Q: What surface does this minibinder cover on its target, the fructose-specific IIA component of the PTS system?

Target: MEVNEFINKNLIKMKLESNNKDSVIKELIEIMAKNDVITDKEEVIKKAMEREEKGTTGVGKGVAIPHVKSDAVKRPAVAFGRSDQGIDYGSMDEKPSYLFFLITVPEESHNEHLKLLAQLSRNLVHDDFRNNLLEAKDEAEIMNILEKI

Starting binder: GLRLIMMLRAEIRALAAEFHVYIDQMMVVLGKMMTVQSAINASKDKKELRKEPAKLDALFQKLHDKVKKLAPKSQALTIKLKKEEAEEAAKN

Predicted starting complex, target first:
Amino acid sequence: MEVNEFINKNLIKMKLESNNKDSVIKELIEIMAKNDVITDKEEVIKKAMEREEKGTTGVGKGVAIPHVKSDAVKRPAVAFGRSDQGIDYGSMDEKPSYLFFLITVPEESHNEHLKLLAQLSRNLVHDDFRNNLLEAKDEAEIMNILEKI
Amino acid sequence: GLRLIMMLRAEIRALAAEFHVYIDQMMVVLGKMMTVQSAINASKDKKELRKEPAKLDALFQKLHDKVKKLAPKSQALTIKLKKEEAEEAAKN
């Protein structure tokens, strides 16, 4: 029902190693695969890249929300990543992205996809919500912030 | 048969494309909502901008409702497709 039901500490990467758009998407999908969310990592990567080619998921104000539907996704899930240095993500406001929410859902899970995007979006609008995520010290603080949605 | 499977796949792809359009529009609206809200937060006197969040929220909700209405249609087609695929596979 809520975002915190689809993410846990193992799906949080406090410091992304990636420095470009494609590698951020791949890094977050790898985290999903390591946590038994994905049955075919290469298929999910392929679909995520095809989705991104249709239009950027970098929404601006330092936020990107890559998302993908695939039969290779076992259950709806969210991964969170943060980059302190910022990544050129091709965002709508032409500025770097620092906060990343990857949404993965099975092909037929339209309600969960919509709910996750809507709940994240209504909170990401607010400067203080984004600042809390940027200032969080560890995965537990990220989870505390997401539990309050 | 195989013709029905191909027709169901085409219909599911068309619905998937429609979901993508609405989700992408929600993403664009989110970007606008973030920009307007930040401008309001930074300003002492931007009363005219305060009407924009309500308009953007209404648009976001309208798009949300469009996606929500499509979900049952896509689910029904997916169930039918998986049933037809299983019956076709059983012929081997």

A: Two binder helices cover a hydrophobic patch, including the target's Val59, Ile65, Leu114, Leu117 and Val125, bordered by histidines and charged residues. All structures and outcomes here are computed, so experiments might show something different.

Q: Binder Val67, in helix 2, rests against target Leu114. Is Val67 to Ile predicted to be an improvement?

A: No, a step backward. Isoleucine still meets Leu114, but helix 1 loses contacts, perhaps because the extra bulk shifts the helices.

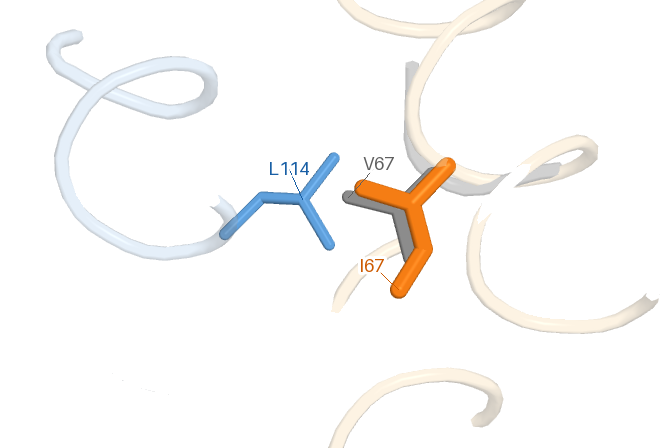
Val67 to Ile, with the old side chain gray, the new one orange and target Leu114 blue. Here and below, any dashes link polar atoms that lie close in one sampled model; the discussion ignores those that don't recur across predictions.

Q: Binder Ile23 touches target His67 and Leu117, Leu30 touches Val59 and Ser121, and His64 touches Leu114. Is a mutant combining Ile23 to Tyr, Leu30 to His and His64 to Tyr stronger, weaker or unchanged?

A: Far weaker, by prediction. No reliable bound structure emerges, and no single edit can be blamed.

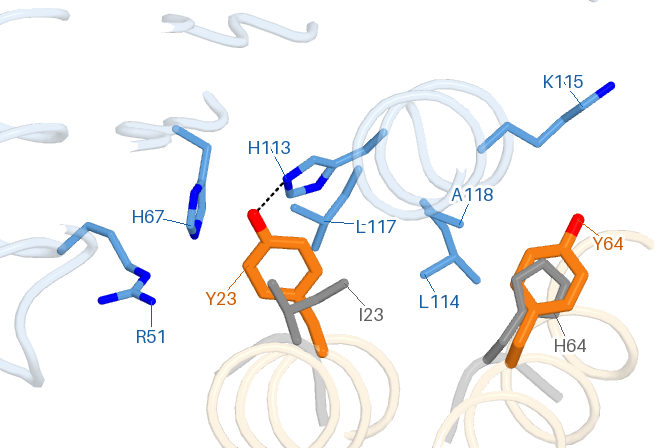
Ile23 to Tyr and His64 to Tyr, with target His67, Leu114 and Leu117.

Q: Suppose the only edit is Leu30 to Glu, beside target Val59 and Ser121. What happens?

A: Predicted binding weakens sharply, with no convincing placement of the binder. Burying a charge against hydrophobic surface is probably costly.

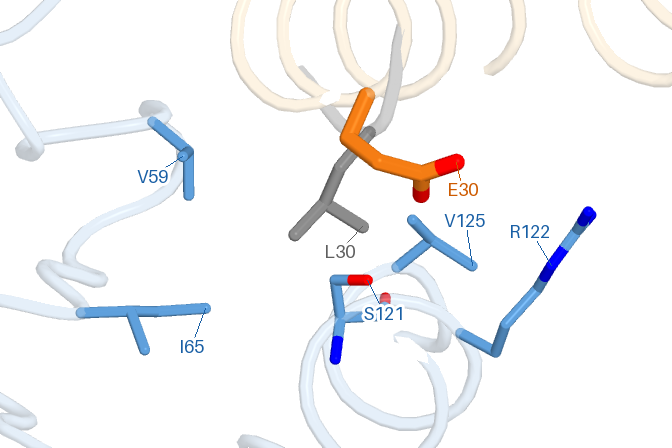
Leu30 to Glu, with target Val59, Ile65 and Ser121.

Q: Binder Met26 touches target Leu114, while Asn41 and Ser74 hydrogen-bond to Asp127 and His110 respectively. Do Met26 to Leu, Asn41 to Met and Ser74 to Val together improve things?

A: No, a large predicted step backward. Val74 lies against His110, but Leu26 and Met41 only graze their partners, so lost packing and hydrogen bonds may both matter.

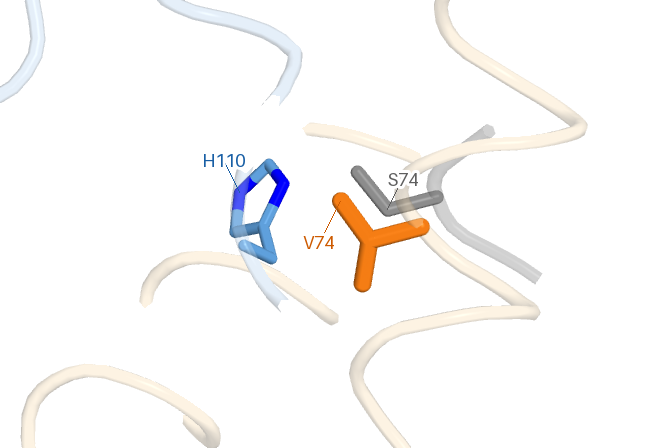
Ser74 to Val, with target His110.

Q: Binder Pro72 has no lasting target contact. Where does Pro72 to Asp fall: stronger, weaker or unchanged?

A: Stronger in the model, so this mutant becomes the parent sequence for further edits. Asp72 and binder Gln75 hydrogen-bond to target Asn111. Removing proline may also steady helix 2.

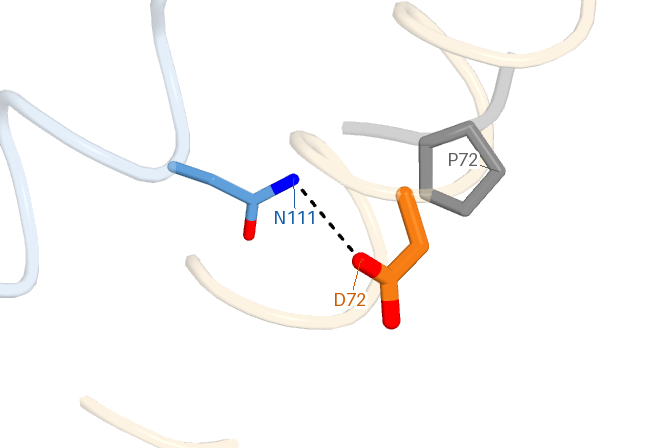
Pro72 to Asp, with target Asn111.

Q: Binder Ile23 now leans on target Leu117. What would Ile23 to Tyr do alone?

A: Binding is expected to weaken greatly. The model finds no dependable complex; perhaps the ring lacks room in this parent sequence.

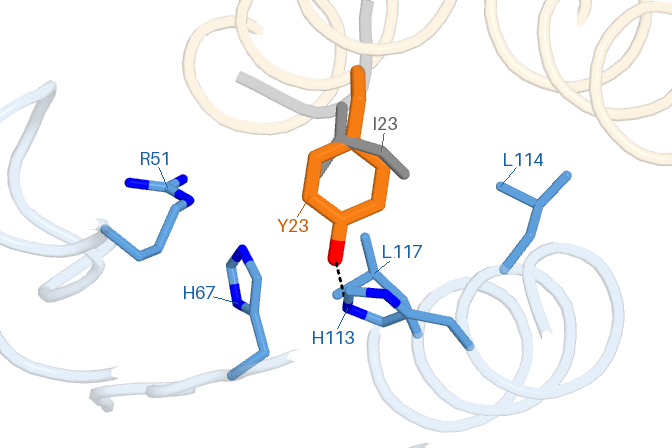
Ile23 to Tyr, with target His67, His113 and Leu117.

Q: At that same contact with target Leu117, is Ile23 to Leu an improvement?

A: No, it is predicted to be much worse. Leucine also reaches target His113, but binder Asp72 loses its bond to Asn111, suggesting that the different branching disturbs the wider fit.

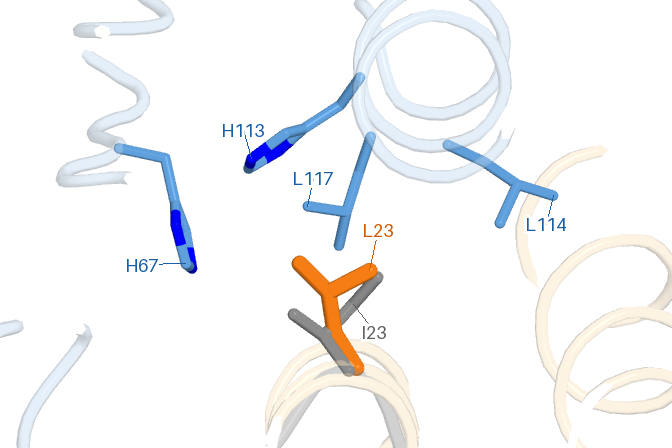
Ile23 to Leu, with target His113 and Leu117.

Q: How would you class Val67 to Ala, against target Leu114?

A: As a stronger predicted binder, and the new parent sequence. Alanine keeps the contact, and binder Phe19 now reaches Leu114 too. Since isoleucine fares worse here, a small side chain may let the helices settle better.

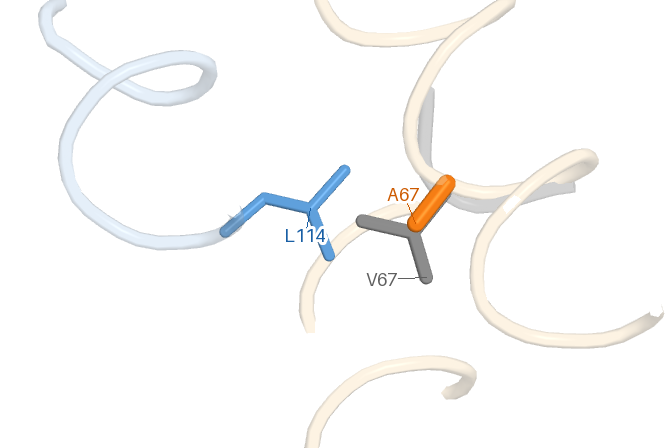
Val67 to Ala, with target Leu114.

Q: Binder Ile23 now touches target Leu114 and Leu117, Pro53 has no regular partner, and Ser74 grazes His110. Suppose Ile23 to Tyr, Pro53 to Tyr and Ser74 to Ile come together?

A: Predicted binding improves, and all three edits carry forward. Tyr23 nestles among target His67, His113, Leu114 and Leu117, hydrogen-bonding to His113's side chain and backbone. Ile74 covers His110, while Tyr53 only brushes Val125. Binder Ala67 may make room for the previously unfavorable Tyr23, though no mutant isolates that effect.

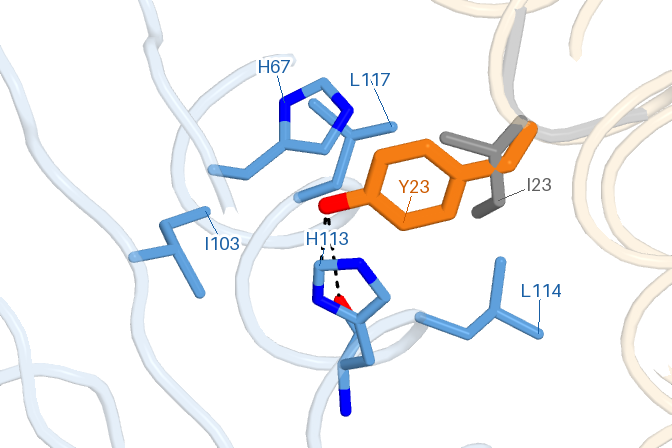
Ile23 to Tyr, with target His67, His113, Leu114 and Leu117.

Q: Binder Phe19 lies against target His110, His113 and Leu114. Does Phe19 to Val improve on the parent sequence?

A: No, it is a predicted setback. Valine makes no lasting contact, probably being too short to replace the ring.

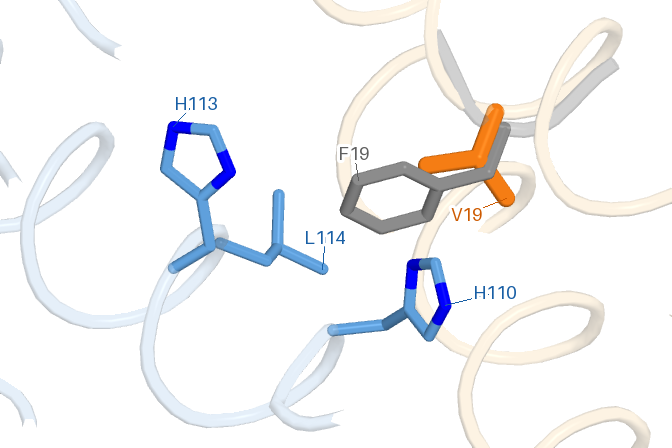
Phe19 to Val, with target His110, His113 and Leu114.

Q: Binder Asn41 bonds to target Asp127, Phe60 meets Ser121, and Ile74 meets His110. Taken together, are Asn41 to Glu, Phe60 to His and Ile74 to Ser stronger, weaker or unchanged?

A: Weaker, as computed. Glu41 bonds to Asp127's backbone but brings like charges together, His60 scarcely reaches Ser121, and Ser74 trades packing for a hydrogen bond. Any of these could contribute.

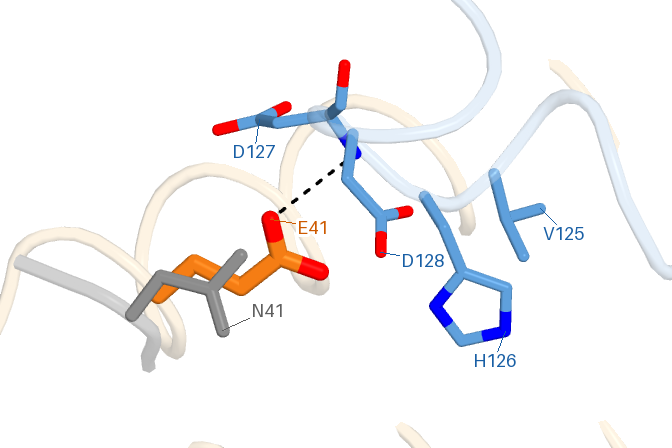
Asn41 to Glu, with target Asp127 and Asp128.

Q: Binder Ser38 hydrogen-bonds to target Lys61, Asp127 and Arg130. What would Ser38 to Asp do?

A: Little change is predicted, so serine stays. New salt bridges with Lys61 and Arg130 are plausibly offset by repulsion from Asp127.

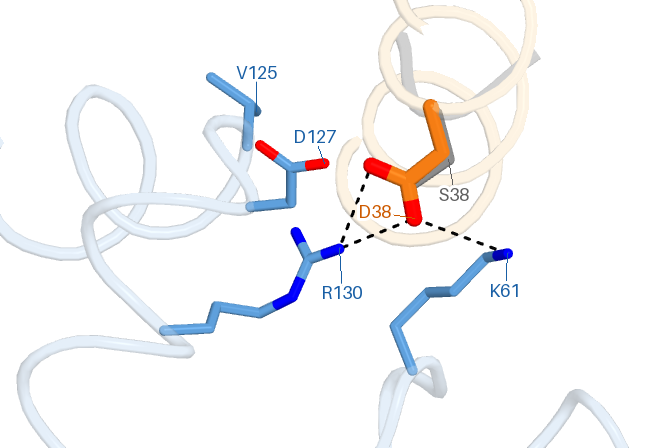
Ser38 to Asp, with target Lys61, Asp127 and Arg130.

Q: Binder Met34 sits among target Val59, Gly60, Lys61, Leu124, Val125 and Arg130. Is Met34 to Tyr an improvement?

A: No, modelled binding declines. Tyrosine bonds to the target backbone at Ser121 and Val125, but binder Tyr23, Met26 and Met27 lose contacts. The rigid ring may displace helix 1 where flexible methionine adapts.

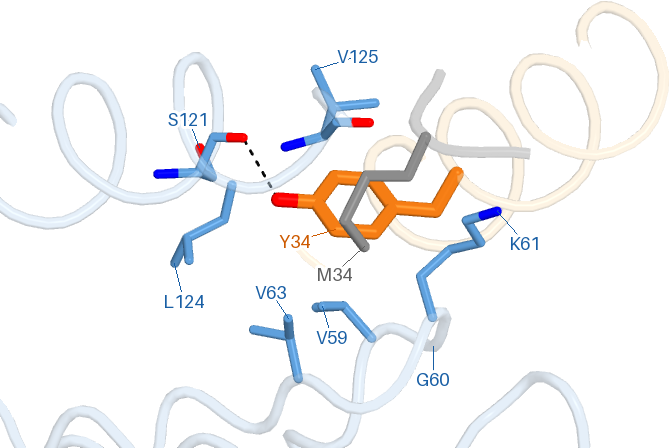
Met34 to Tyr, with target Val59, Ser121, Leu124 and Val125.

Q: Binder Phe19 touches target His110, His113 and Leu114; Lys68 bonds to Asn111 and touches Leu114; Ala71 meets His110 and Asn111. How would you class Phe19 to Gln, Lys68 to Leu and Ala71 to Arg combined?

A: As a much weaker predicted binder. Leu68 and Arg71 preserve packing, but Gln19 loses contact, and positions 68 and 72 stop bonding to Asn111. Both losses probably matter.

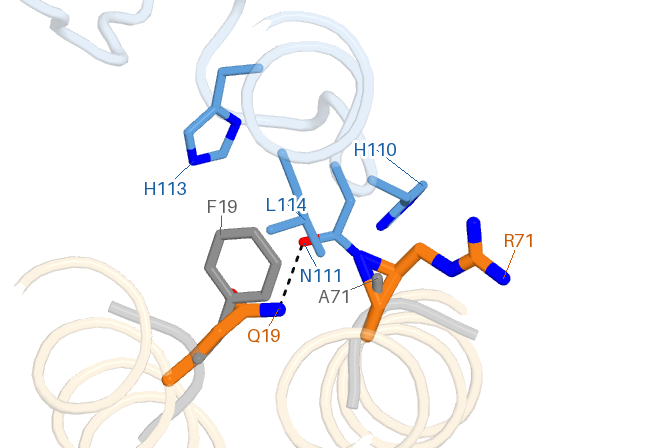
Ala71 to Arg and Phe19 to Gln, with target His110, Asn111 and His113.

Q: Binder Met26 touches target Leu114 and Leu117, Phe60 meets Ser121, and Ile74 meets His110. Suppose a mutant carries Met26 to Ile, Phe60 to Val and Ile74 to Ser?

A: Binding is expected to fall steeply. Ile26 retains only Leu117, Val60 loses contact, and Ser74 hydrogen-bonds to His110. Together they likely leave the packing too sparse.

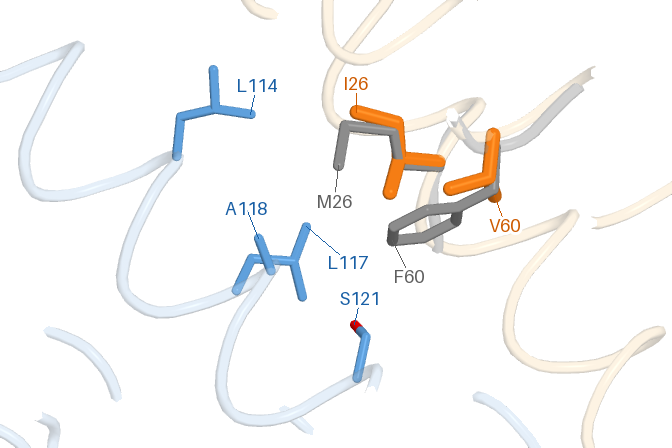
Met26 to Ile and Phe60 to Val, with target Leu114, Leu117 and Ser121.

Q: Binder Met27 fits among target Thr57, Val59, Ile65, His67 and Leu117, while binder Phe19 and Ala71 both touch His110. Do Phe19 to Thr, Met27 to Asn and Ala71 to His together help?

A: No, they are a major predicted setback. His71 gains contacts, but Thr19 disengages and Asn27 reaches only Val59. Short polar side chains probably leave this surface poorly filled.

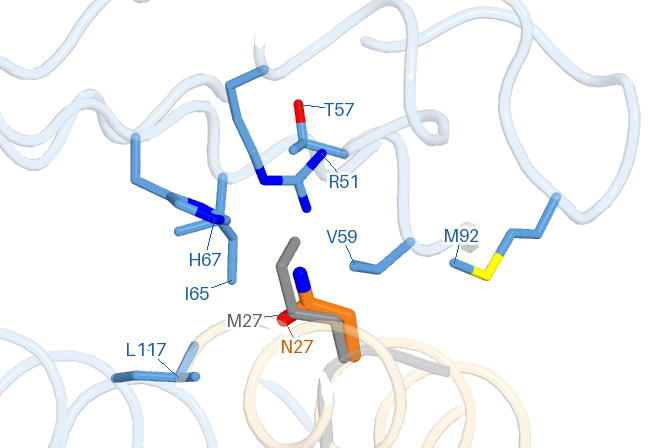
Met27 to Asn, with target Val59, Ile65, His67 and Leu117.

Q: In that same pocket, is Met27 to Trp stronger, weaker or unchanged?

A: Far weaker in the model. Tryptophan keeps methionine's partners and hydrogen-bonds to target His67, so its own contacts don't explain the drop. Losses at binder Tyr23, Val28 and Met33 suggest crowding.

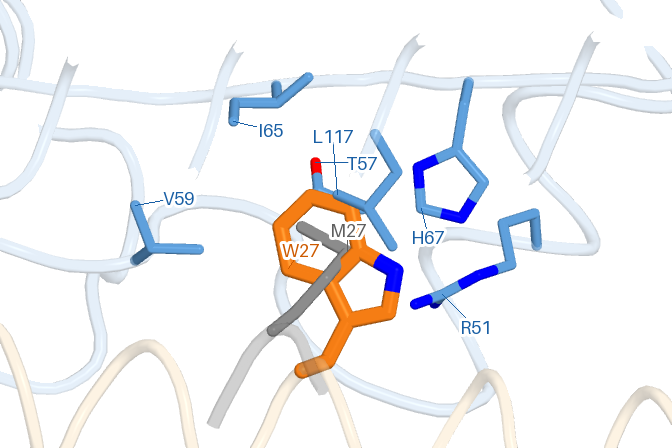
Met27 to Trp, with target Thr57, Val59, Ile65 and His67.

Q: Binder Phe60 rests on target Ser121. What would Phe60 to Tyr do?

A: Hardly any change is predicted, so phenylalanine stays. Tyrosine adds a hydrogen bond to Ser121, which may merely replace bonds to water.

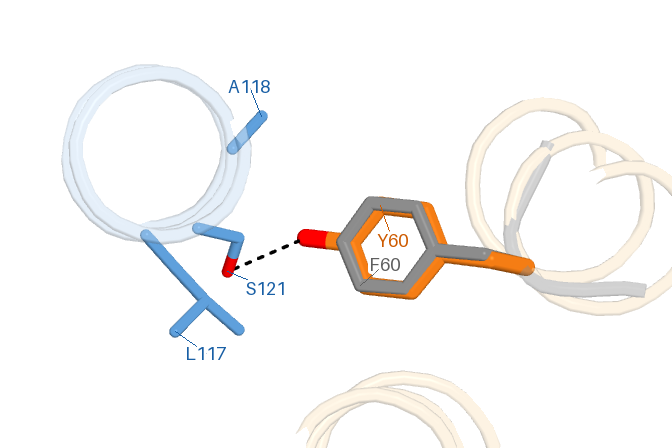
Phe60 to Tyr, with target Ala118 and Ser121.

Q: Which design ranks best overall?

A: The one carrying Ile23 to Tyr, Pro53 to Tyr, Val67 to Ala, Pro72 to Asp and Ser74 to Ile. It is predicted to bind far better than the start, with a confidently modelled interface.

Its sequence: GLRLIMMLRAEIRALAAEFHVYYDQMMVVLGKMMTVQSAINASKDKKELRKEYAKLDALFQKLHDKAKKLADKIQALTIKLKKEEAEEAAKN

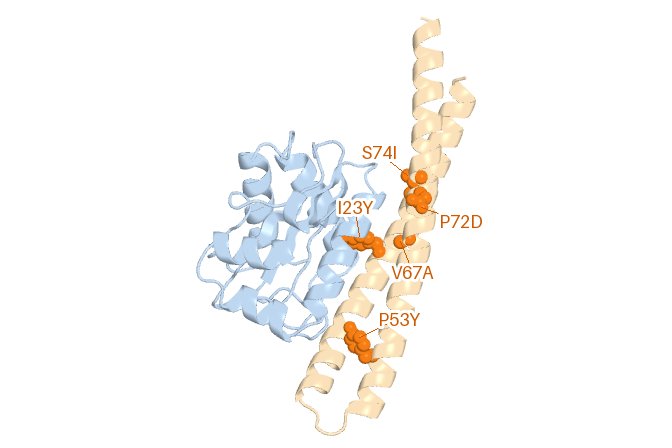
The final complex, with the target pale blue, the binder pale orange and side chains that differ from the start as orange spheres.

Q: What does this target want from a binder?

A: The predictions favor a closely fitted hydrophobic face on helix 1: flexible Met27 and Met34 with Leu30 around target Val59, and Phe19 and Met26 against target Leu114. Binder Tyr23 adds hydrogen bonds to target His113, but is favored only alongside Ala67, Tyr53 and Ile74. At the charged rim, binder Asp24 pairs with target Arg51, and neutral, polar Ser38 and Asn41 suit target Asp127.

On helix 2, they favor a small residue at 67 and aspartate over proline at 72, facing target Asn111. Phenylalanine and tyrosine serve about equally at 60, while support for Ile74 comes only from combined edits. They argue against a negative charge at 30, bulky rings at 27 or 34, and shortening Phe19. An extra hydrogen bond seems to offer little when it costs packing nearby or brings like charges together.